The site on this HK97 gp10 family phage protein poses a mixed chemical problem. Its largely helical surface sets leucine, isoleucine and valine side chains among lysines and arginines, close to the end of the chain. A binder has to cover the nonpolar groups while accommodating the positive charges beside them.

Target sequence: MSKFTIEDFIGRLNEVQKLLPDEAEKVMQTGTNKMKKAIEKRTPITGKNHKNKLRYSWKKRVTGASINTLRGEIYSKAPHFHLVERGHIKLNRKGEPIGFVQGKFFKEKAIDENIDDIKSDMKEKLLRRIKRKLRG

The starting binder is a nanobody (VHH): EVQLVESGGGLVQAGGSLRLSCAASGSTFSVLQRRWYRQAPGKQRELVASILILGIIEYVDSVKGRFTISRDNAENTLYLQMNSLKPEDTAVYYCWDMRKGSNFPRYWGQGTQVTVSS

Here is the predicted structure of the unmutated complex.
Amino acid sequence: MSKFTIEDFIGRLNEVQKLLPDEAEKVMQTGTNKMKKAIEKRTPITGKNHKNKLRYSWKKRVTGASINTLRGEIYSKAPHFHLVERGHIKLNRKGEPIGFVQGKFFKEKAIDENIDDIKSDMKEKLLRRIKRKLRG
Amino acid sequence: EVQLVESGGGLVQAGGSLRLSCAASGSTFSVLQRRWYRQAPGKQRELVASILILGIIEYVDSVKGRFTISRDNAENTLYLQMNSLKPEDTAVYYCWDMRKGSNFPRYWGQGTQVTVSS
């Protein structure tokens, strides 16, 4: 299983969770979904049997509301993830090494390219939601 | 029952300073927003400063740079530091807060008089 977790990025998301749980959870849901989409976009289209199985294997969930520690989790149980991400030894029909298939590191690249922007966007959305919710 | 009690008002010369306090009853964990309002004779009550959760602070333009809103979580107290006071700041100053609950209940203090003489 491949997994990536977004945690409290500004140190204050859990404080908002205590008072405005729906707003904090919506912000985490949105940020988690944006990262999932970024990972999907970089996930190779593999397997000829239609359905881009690796690309569509990503799932998300937001957890930790009950312990006041929100987490955005993005995961895949696809069995061939490691072969595509990290690479593998290429074998001939006799099982003999003939080369190495270079890893694509698509998940790592998606995270590196997007994590700072997603954290900044989540901060802005949280502040905007708080102001809107407490207007009046 | 929520009660807000202001103190620290009084008479001061123009250019002087005052610090208003608002003691609040009840748990501060339920407070979403706190404000200072003021009302001059014959005028409508106006917002002066607000502080939200996460420390989001806003001021009316006429007091920016002169007034500072703050809070003391341990003492359940809201403050307004007022510097460079002008006769135009003469008003009754009210504490207000908004708390968690159905329709976000809001509470007012009784007010404290601030008089700035020229």

Residues are numbered sequentially along each chain, not by an antibody scheme. All structures here are computed, and every statement about binding comes from a prediction, not a measurement.

At the start, the binder's Leu32 in CDR1, Leu52, Ile53, Leu54 and Ile56 in CDR2, and Met98, Lys100 and Phe104 in CDR3 cover a patch that includes target Val16, Leu19, Leu20, Leu127, Ile130 and Leu134. Binder Gln33, Arg35 and Lys100 form hydrogen bonds to the target backbone. Each round mutates the working design, meaning the best so far, and is compared with it.

## Round 1: Ile53Met

Ile53Met in CDR2 leaves predicted binding about the same. Isoleucine lies against target Val16, Leu19 and Ile130, and the longer, more flexible methionine also reaches Leu20 and Leu134. The wider reach brings no evident advantage, and Ile53 stays.

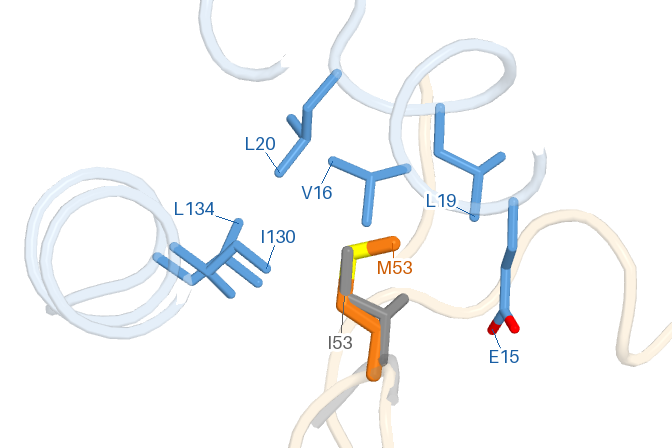
Ile53Met near target Val16, Leu19, Leu20, Ile130 and Leu134, with the old side chain gray, the new one orange and target residues blue. Each close-up shows one of several predicted models, with close polar atoms joined by dashes; the text goes by what most predictions agree on, which may be fewer bonds.

## Round 2: Gln33Ile

Gln33Ile in CDR1 is predicted to bind far worse. Glutamine forms a hydrogen bond to the backbone of target Leu134, which an isoleucine side chain cannot do. The mutant yields no reliable model of the complex, so the missing bond is only a plausible cause. Gln33 is retained.

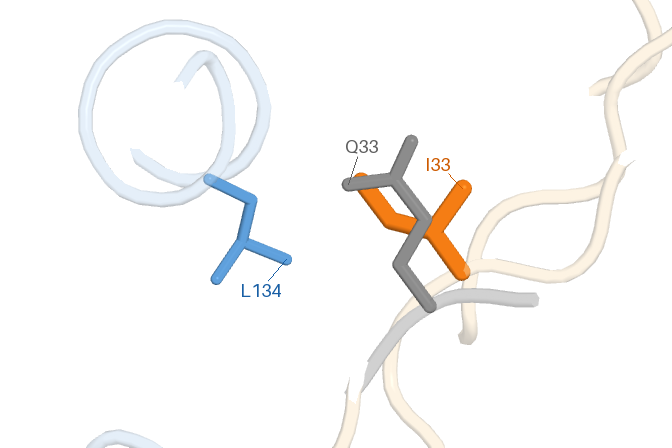
Gln33Ile beside target Leu134.

## Round 3: Gly55Asp

Gly55Asp in CDR2 is predicted to boost binding. Glycine has no consistent contact with the target, whereas aspartate forms a salt bridge with target Arg12. The charge pairing probably explains the gain, and it may also offset the binder's framework Arg71, whose positive charge lies near Arg12. Asp55 enters the working design.

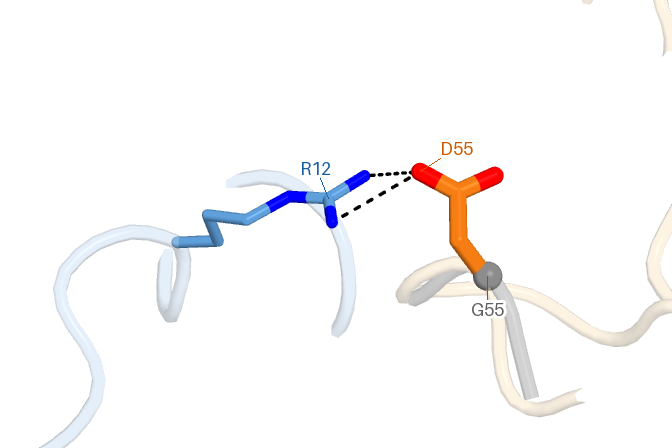
Gly55Asp beside target Arg12.

## Round 4: Val31Phe

With Val31Phe in CDR1, predicted binding is essentially unchanged. Both valine and phenylalanine only graze target Leu19, so the larger ring apparently finds little extra surface to cover. The mutation is not adopted.

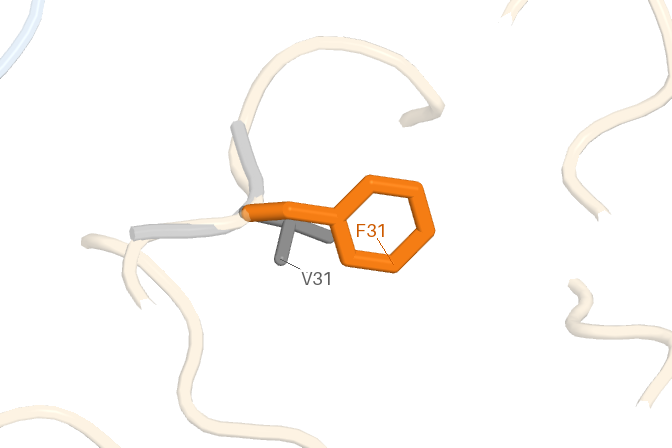
Val31Phe, with no target residue near enough to be drawn.

## Round 5: Ser30Asn and Ile53Leu

Ser30Asn in CDR1 and Ile53Leu in CDR2 together make little difference to predicted binding. Asparagine, like serine, just brushes target Leu19. In the working design Ile53 now rests against target Val16, Leu20 and Ile130, and leucine keeps these contacts and adds Leu19. Position 53 seems to accept aliphatic side chains of similar size. Neither mutation is kept.

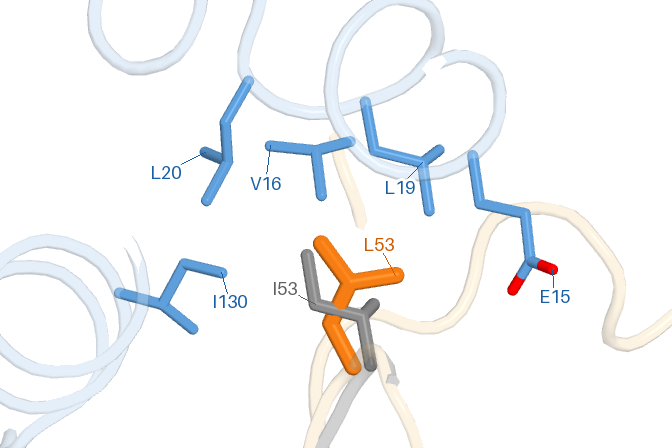
Ile53Leu near target Val16, Leu19, Leu20 and Ile130.

## Round 6: Leu54Phe and Lys100Arg

Combining Leu54Phe in CDR2 with Lys100Arg in CDR3 gives a large predicted loss. Phenylalanine keeps leucine's contacts with target Ile10, Arg12, Val16 and Ile130 and adds Glu15, but the backbone hydrogen bond from position 54 to Arg12 disappears. Arginine reproduces lysine's contact with target Leu19 and its bond to the Lys18 backbone.

Nearby, binder Ile53 loses target Val16 and Leu20, and binder Leu32 also loses Leu20. The ring may displace its neighbors, although neither mutation is tested alone. Both are discarded.

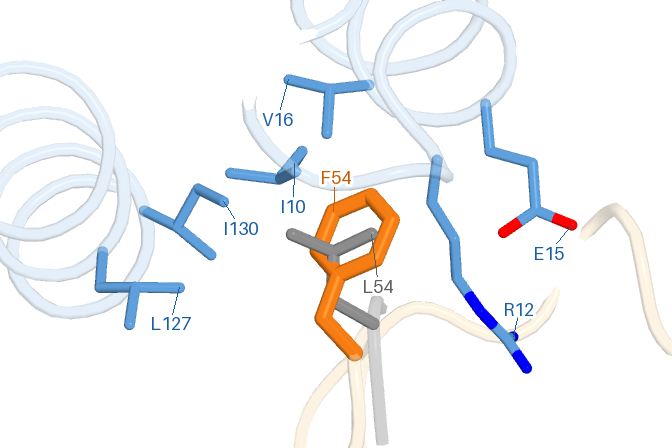
Leu54Phe among target Ile10, Arg12, Glu15, Val16 and Ile130.

## Round 7: Met98Arg

Met98Arg in CDR3 is disfavored by the calculation. Methionine lies against target Leu134, and arginine trades that packing for a hydrogen bond to the same residue's backbone. Binder Ile53 gains target Leu19, while binder Leu54 loses target Ile130. The new bond apparently does not make up for the lost nonpolar contacts, and Met98 remains.

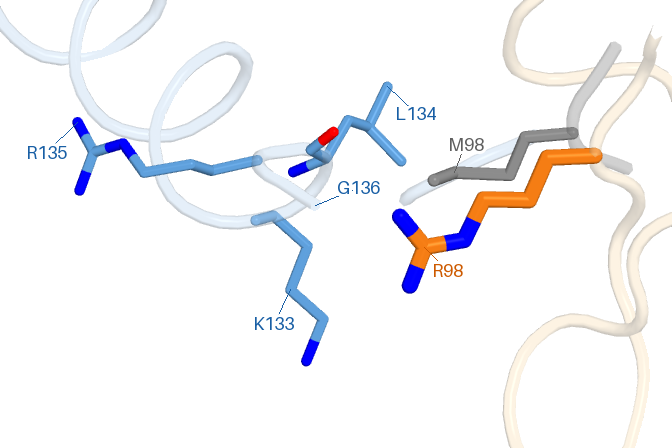
Met98Arg near target Lys133, Leu134, Arg135 and Gly136.

## Round 8: Glu58Arg

The charge reversal Glu58Arg in CDR2 is neither favored nor disfavored by the calculation. Glutamate forms a salt bridge with target Lys131, while arginine finds no lasting partner, and binder Met98 also loses contact with target Leu134. The contacts do not explain why these losses are tolerated, but the bridge appears dispensable. The working design keeps Glu58.

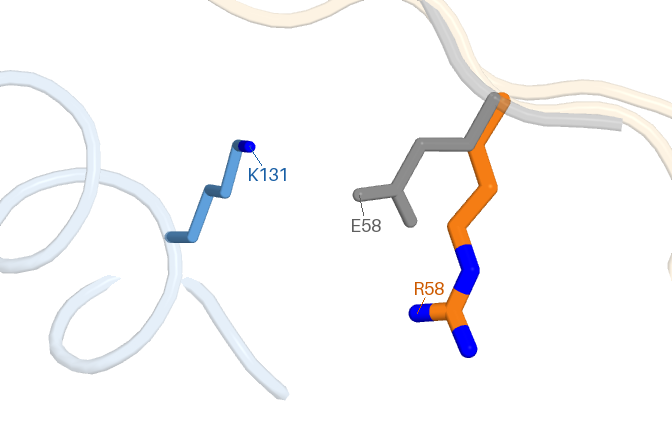
Glu58Arg beside target Lys131.

## Round 9: Ile53Tyr

Predicted binding is far weaker with Ile53Tyr in CDR2. Isoleucine fits against target Val16, Leu20 and Ile130, but the tyrosine variant cannot be placed on the target with confidence. Since methionine and leucine are tolerated, the rigid ring and its polar hydroxyl probably suit this nonpolar space poorly. The mutation is dropped.

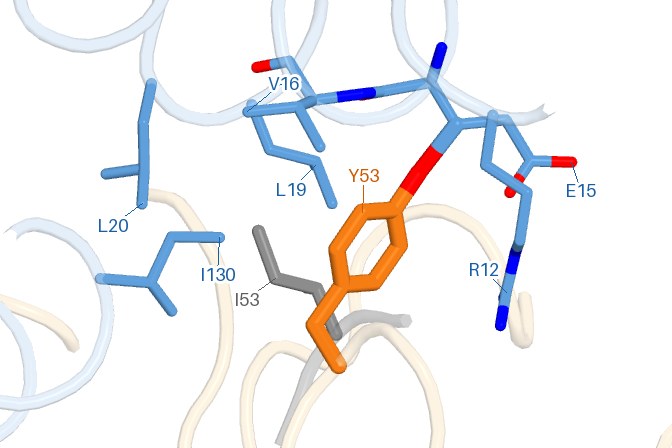
Ile53Tyr near target Val16, Leu19, Leu20 and Ile130.

## Round 10: Asp55Leu

Asp55Leu in CDR2 is predicted to diminish binding sharply. The salt bridge to target Arg12 gives way to packing against Arg12, Val16 and Leu127. Binder Leu54 shifts from target Val16 and Ile130 toward Glu15, and binder Leu32 loses Leu20, although binder Leu52 and Ile53 pick up target Ile130 and Leu19, respectively.

Leucine thus seems both to remove a useful charge and to disturb the seating of the loop. Asp55 is retained.

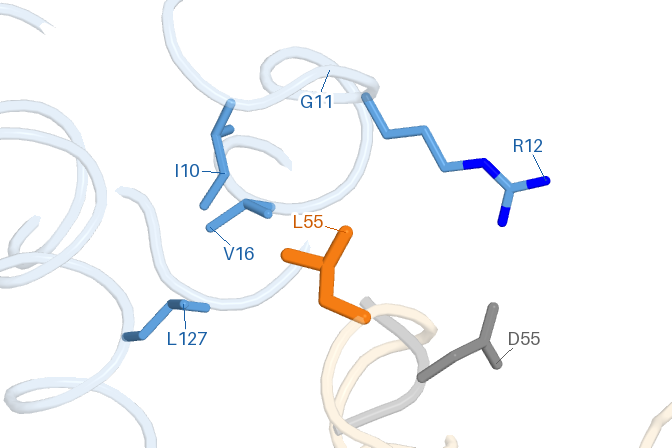
Asp55Leu near target Arg12, Val16 and Leu127.

## Round 11: Leu32Phe

Leu32Phe in CDR1 is strongly disfavored by the calculation. Phenylalanine touches the same target residues as leucine: Leu19, Leu20 and Leu134. However, binder Gln33 and Arg35 lose their hydrogen bonds to the backbone of target Leu134 and Gly136. The extra bulk may push the end of the target chain away from these polar partners. Leu32 stays.

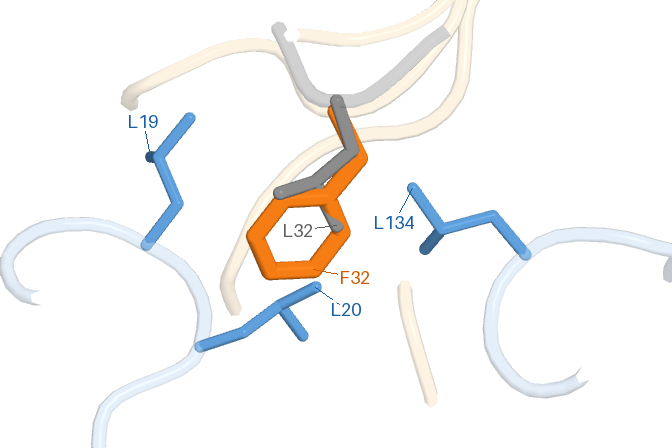
Leu32Phe among target Leu19, Leu20 and Leu134.

## Round 12: Met98Leu

Met98Leu in CDR3 is predicted to bind worse. The shorter, branched leucine makes only marginal contact with target Leu134, and binder Gln33 loses its bond to that residue's backbone. As with Met98Arg, binder Ile53 gains target Leu19 and binder Leu54 loses target Ile130. Both results suggest that this position benefits from methionine's combination of reach and nonpolar character, and it is left unchanged.

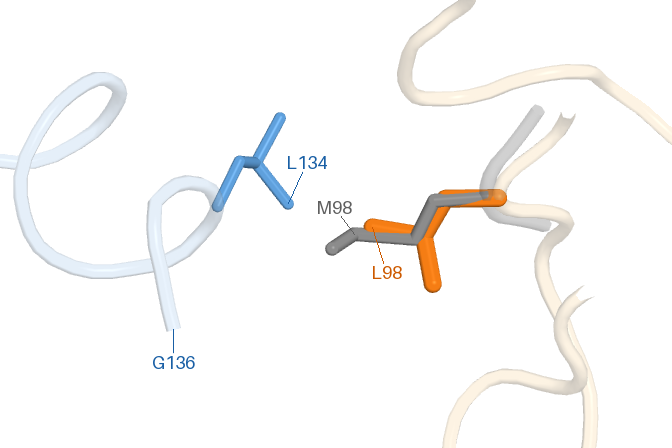
Met98Leu near target Leu134 and Gly136.

## Round 13: Arg35Asn and Asp55Glu

Predicted binding is weaker when Arg35Asn in CDR1 accompanies Asp55Glu in CDR2. Glutamate preserves the salt bridge with target Arg12, but the short asparagine loses arginine's hydrogen bond to the backbone of target Gly136. Binder Gln33 also loses its bond to target Leu134, and binder Leu52 leaves target Lys131, while binder Glu58 gains a salt bridge with target Arg135.

A looser hold on the chain end is a plausible cause, but the effects of the mutations cannot be separated. Neither is carried forward.

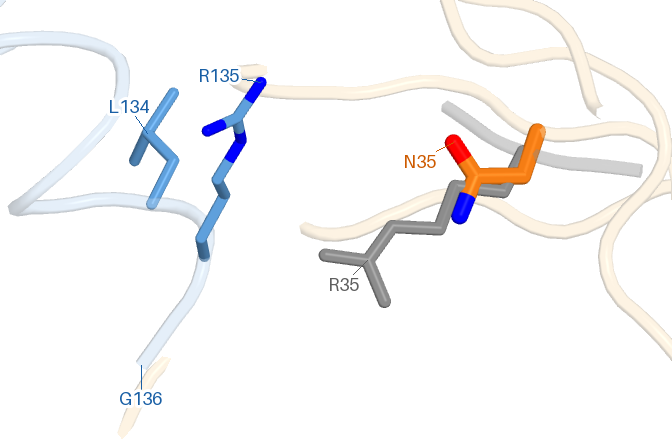
Arg35Asn near target Leu134, Arg135 and Gly136.

## Round 14: Leu52Phe

Leu52Phe in CDR2 yields no clear predicted gain or loss. Both side chains lie against target Lys131 and Leu134. Binder Ile53 gains target Leu19, and binder Leu32 loses target Leu20. There appears to be room for a ring here but no benefit from it, so the mutation is set aside.

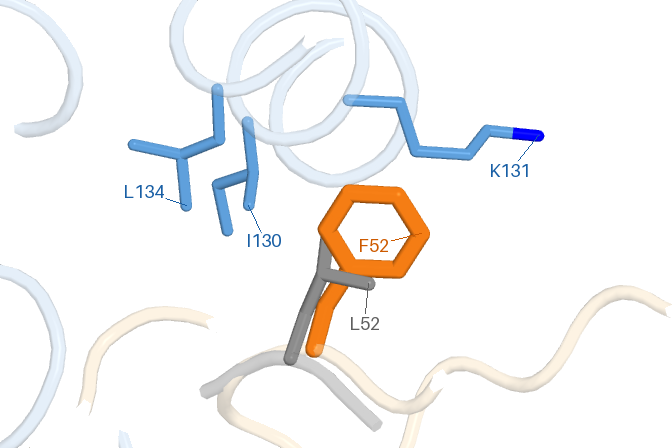
Leu52Phe near target Ile130, Lys131 and Leu134.

## Round 15: Ile53Tyr and Arg106Gly

Ile53Tyr in CDR2 paired with Arg106Gly in CDR3 is predicted to bind much worse. Beforehand, Ile53 meets target Val16, Leu20 and Ile130, and Arg106 only skims target Arg135 and Gly136. Afterward, no dependable binding arrangement emerges. Tyrosine alone has the same effect in round 9, so this says little about Gly106. Both mutations are discarded.

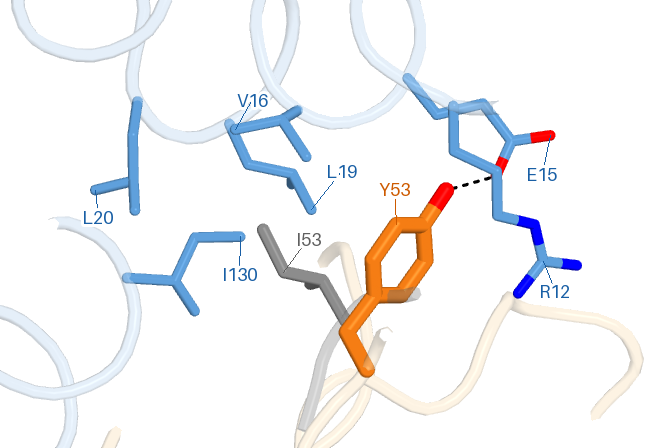
Ile53Tyr near target Arg12, Val16, Leu20 and Ile130.

## Round 16: Gln33Asn

Predicted binding holds about level with Gln33Asn in CDR1. The shorter amide keeps the hydrogen bond to the backbone of target Leu134. Binder Ile53 exchanges target Val16 for Leu19, and binder Leu32 loses target Leu20. The contrast with isoleucine suggests that a polar amide matters more here than exact length. The working design keeps Gln33.

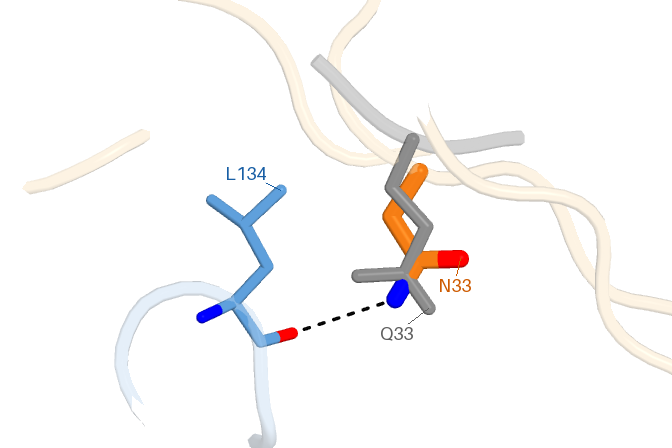
Gln33Asn beside target Leu134.

## Round 17: Leu52Met and Pro105Leu

Leu52Met in CDR2 together with Pro105Leu in CDR3 is favored by the calculation. Methionine keeps leucine's contacts with target Lys131 and Leu134, and neither residue at position 105 engages the target consistently. Elsewhere, binder Ser30, Gln33 and Phe104 gain packing against target Leu19, Leu134 and Leu20, respectively, while binder Lys100 loses its bond to the backbone of target Lys18.

A more flexible side chain at 52, or a backbone freed from proline at 105, could let the loops settle more closely, but neither mutation can be credited alone. Both enter the working design.

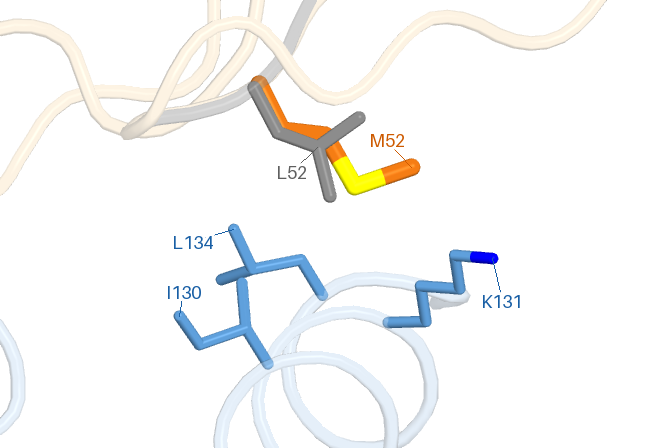
Leu52Met near target Ile130, Lys131 and Leu134.

## What the predictions favor

The best design overall carries Leu52Met, Gly55Asp and Pro105Leu. It is predicted to bind far better than the starting nanobody, with moderate confidence in the modelled interface.

Final sequence: EVQLVESGGGLVQAGGSLRLSCAASGSTFSVLQRRWYRQAPGKQRELVASIMILDIIEYVDSVKGRFTISRDNAENTLYLQMNSLKPEDTAVYYCWDMRKGSNFLRYWGQGTQVTVSS

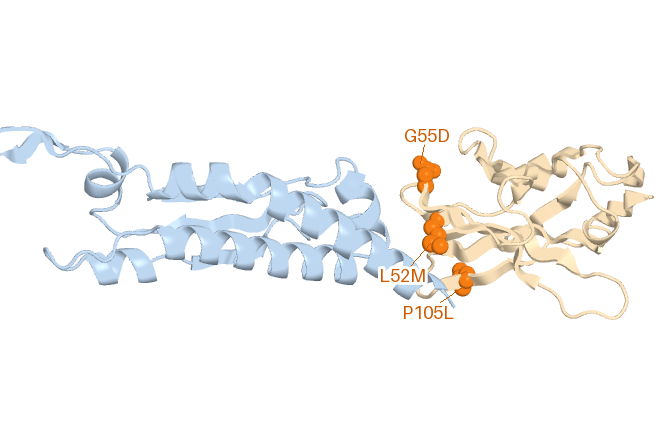
The final complex, with the target pale blue, the binder pale orange and the side chains that differ from the start as orange spheres.

The predictions favor nonpolar coverage of target Val16, Leu19, Leu20, Ile130 and Leu134, supplied by binder positions 32, 52, 53, 54, 98 and 104, with Ile56 extending it to target Leu127. The calculation prefers leucine at 32, a medium-sized aliphatic residue at 53 and methionine at 98. Position 52 accepts leucine or phenylalanine, and methionine is favored there in combination with Leu105.

Around this patch, the predictions favor aspartate at binder position 55, facing target Arg12, and an amide at 33 that bonds to the target Leu134 backbone. Binder Arg35, which reaches the backbone at the target's chain end, also appears worth keeping, although it is only changed in a pair. The salt bridge from binder Glu58 seems optional.

The changes to avoid in the binder are aromatic rings at 32 and 53, and possibly 54, nonpolar replacements at 33 and 55, and arginine or leucine at 98. Added bulk or wider contact does not in itself improve predicted binding, particularly when it unsettles neighboring packing or hydrogen bonds to the target backbone.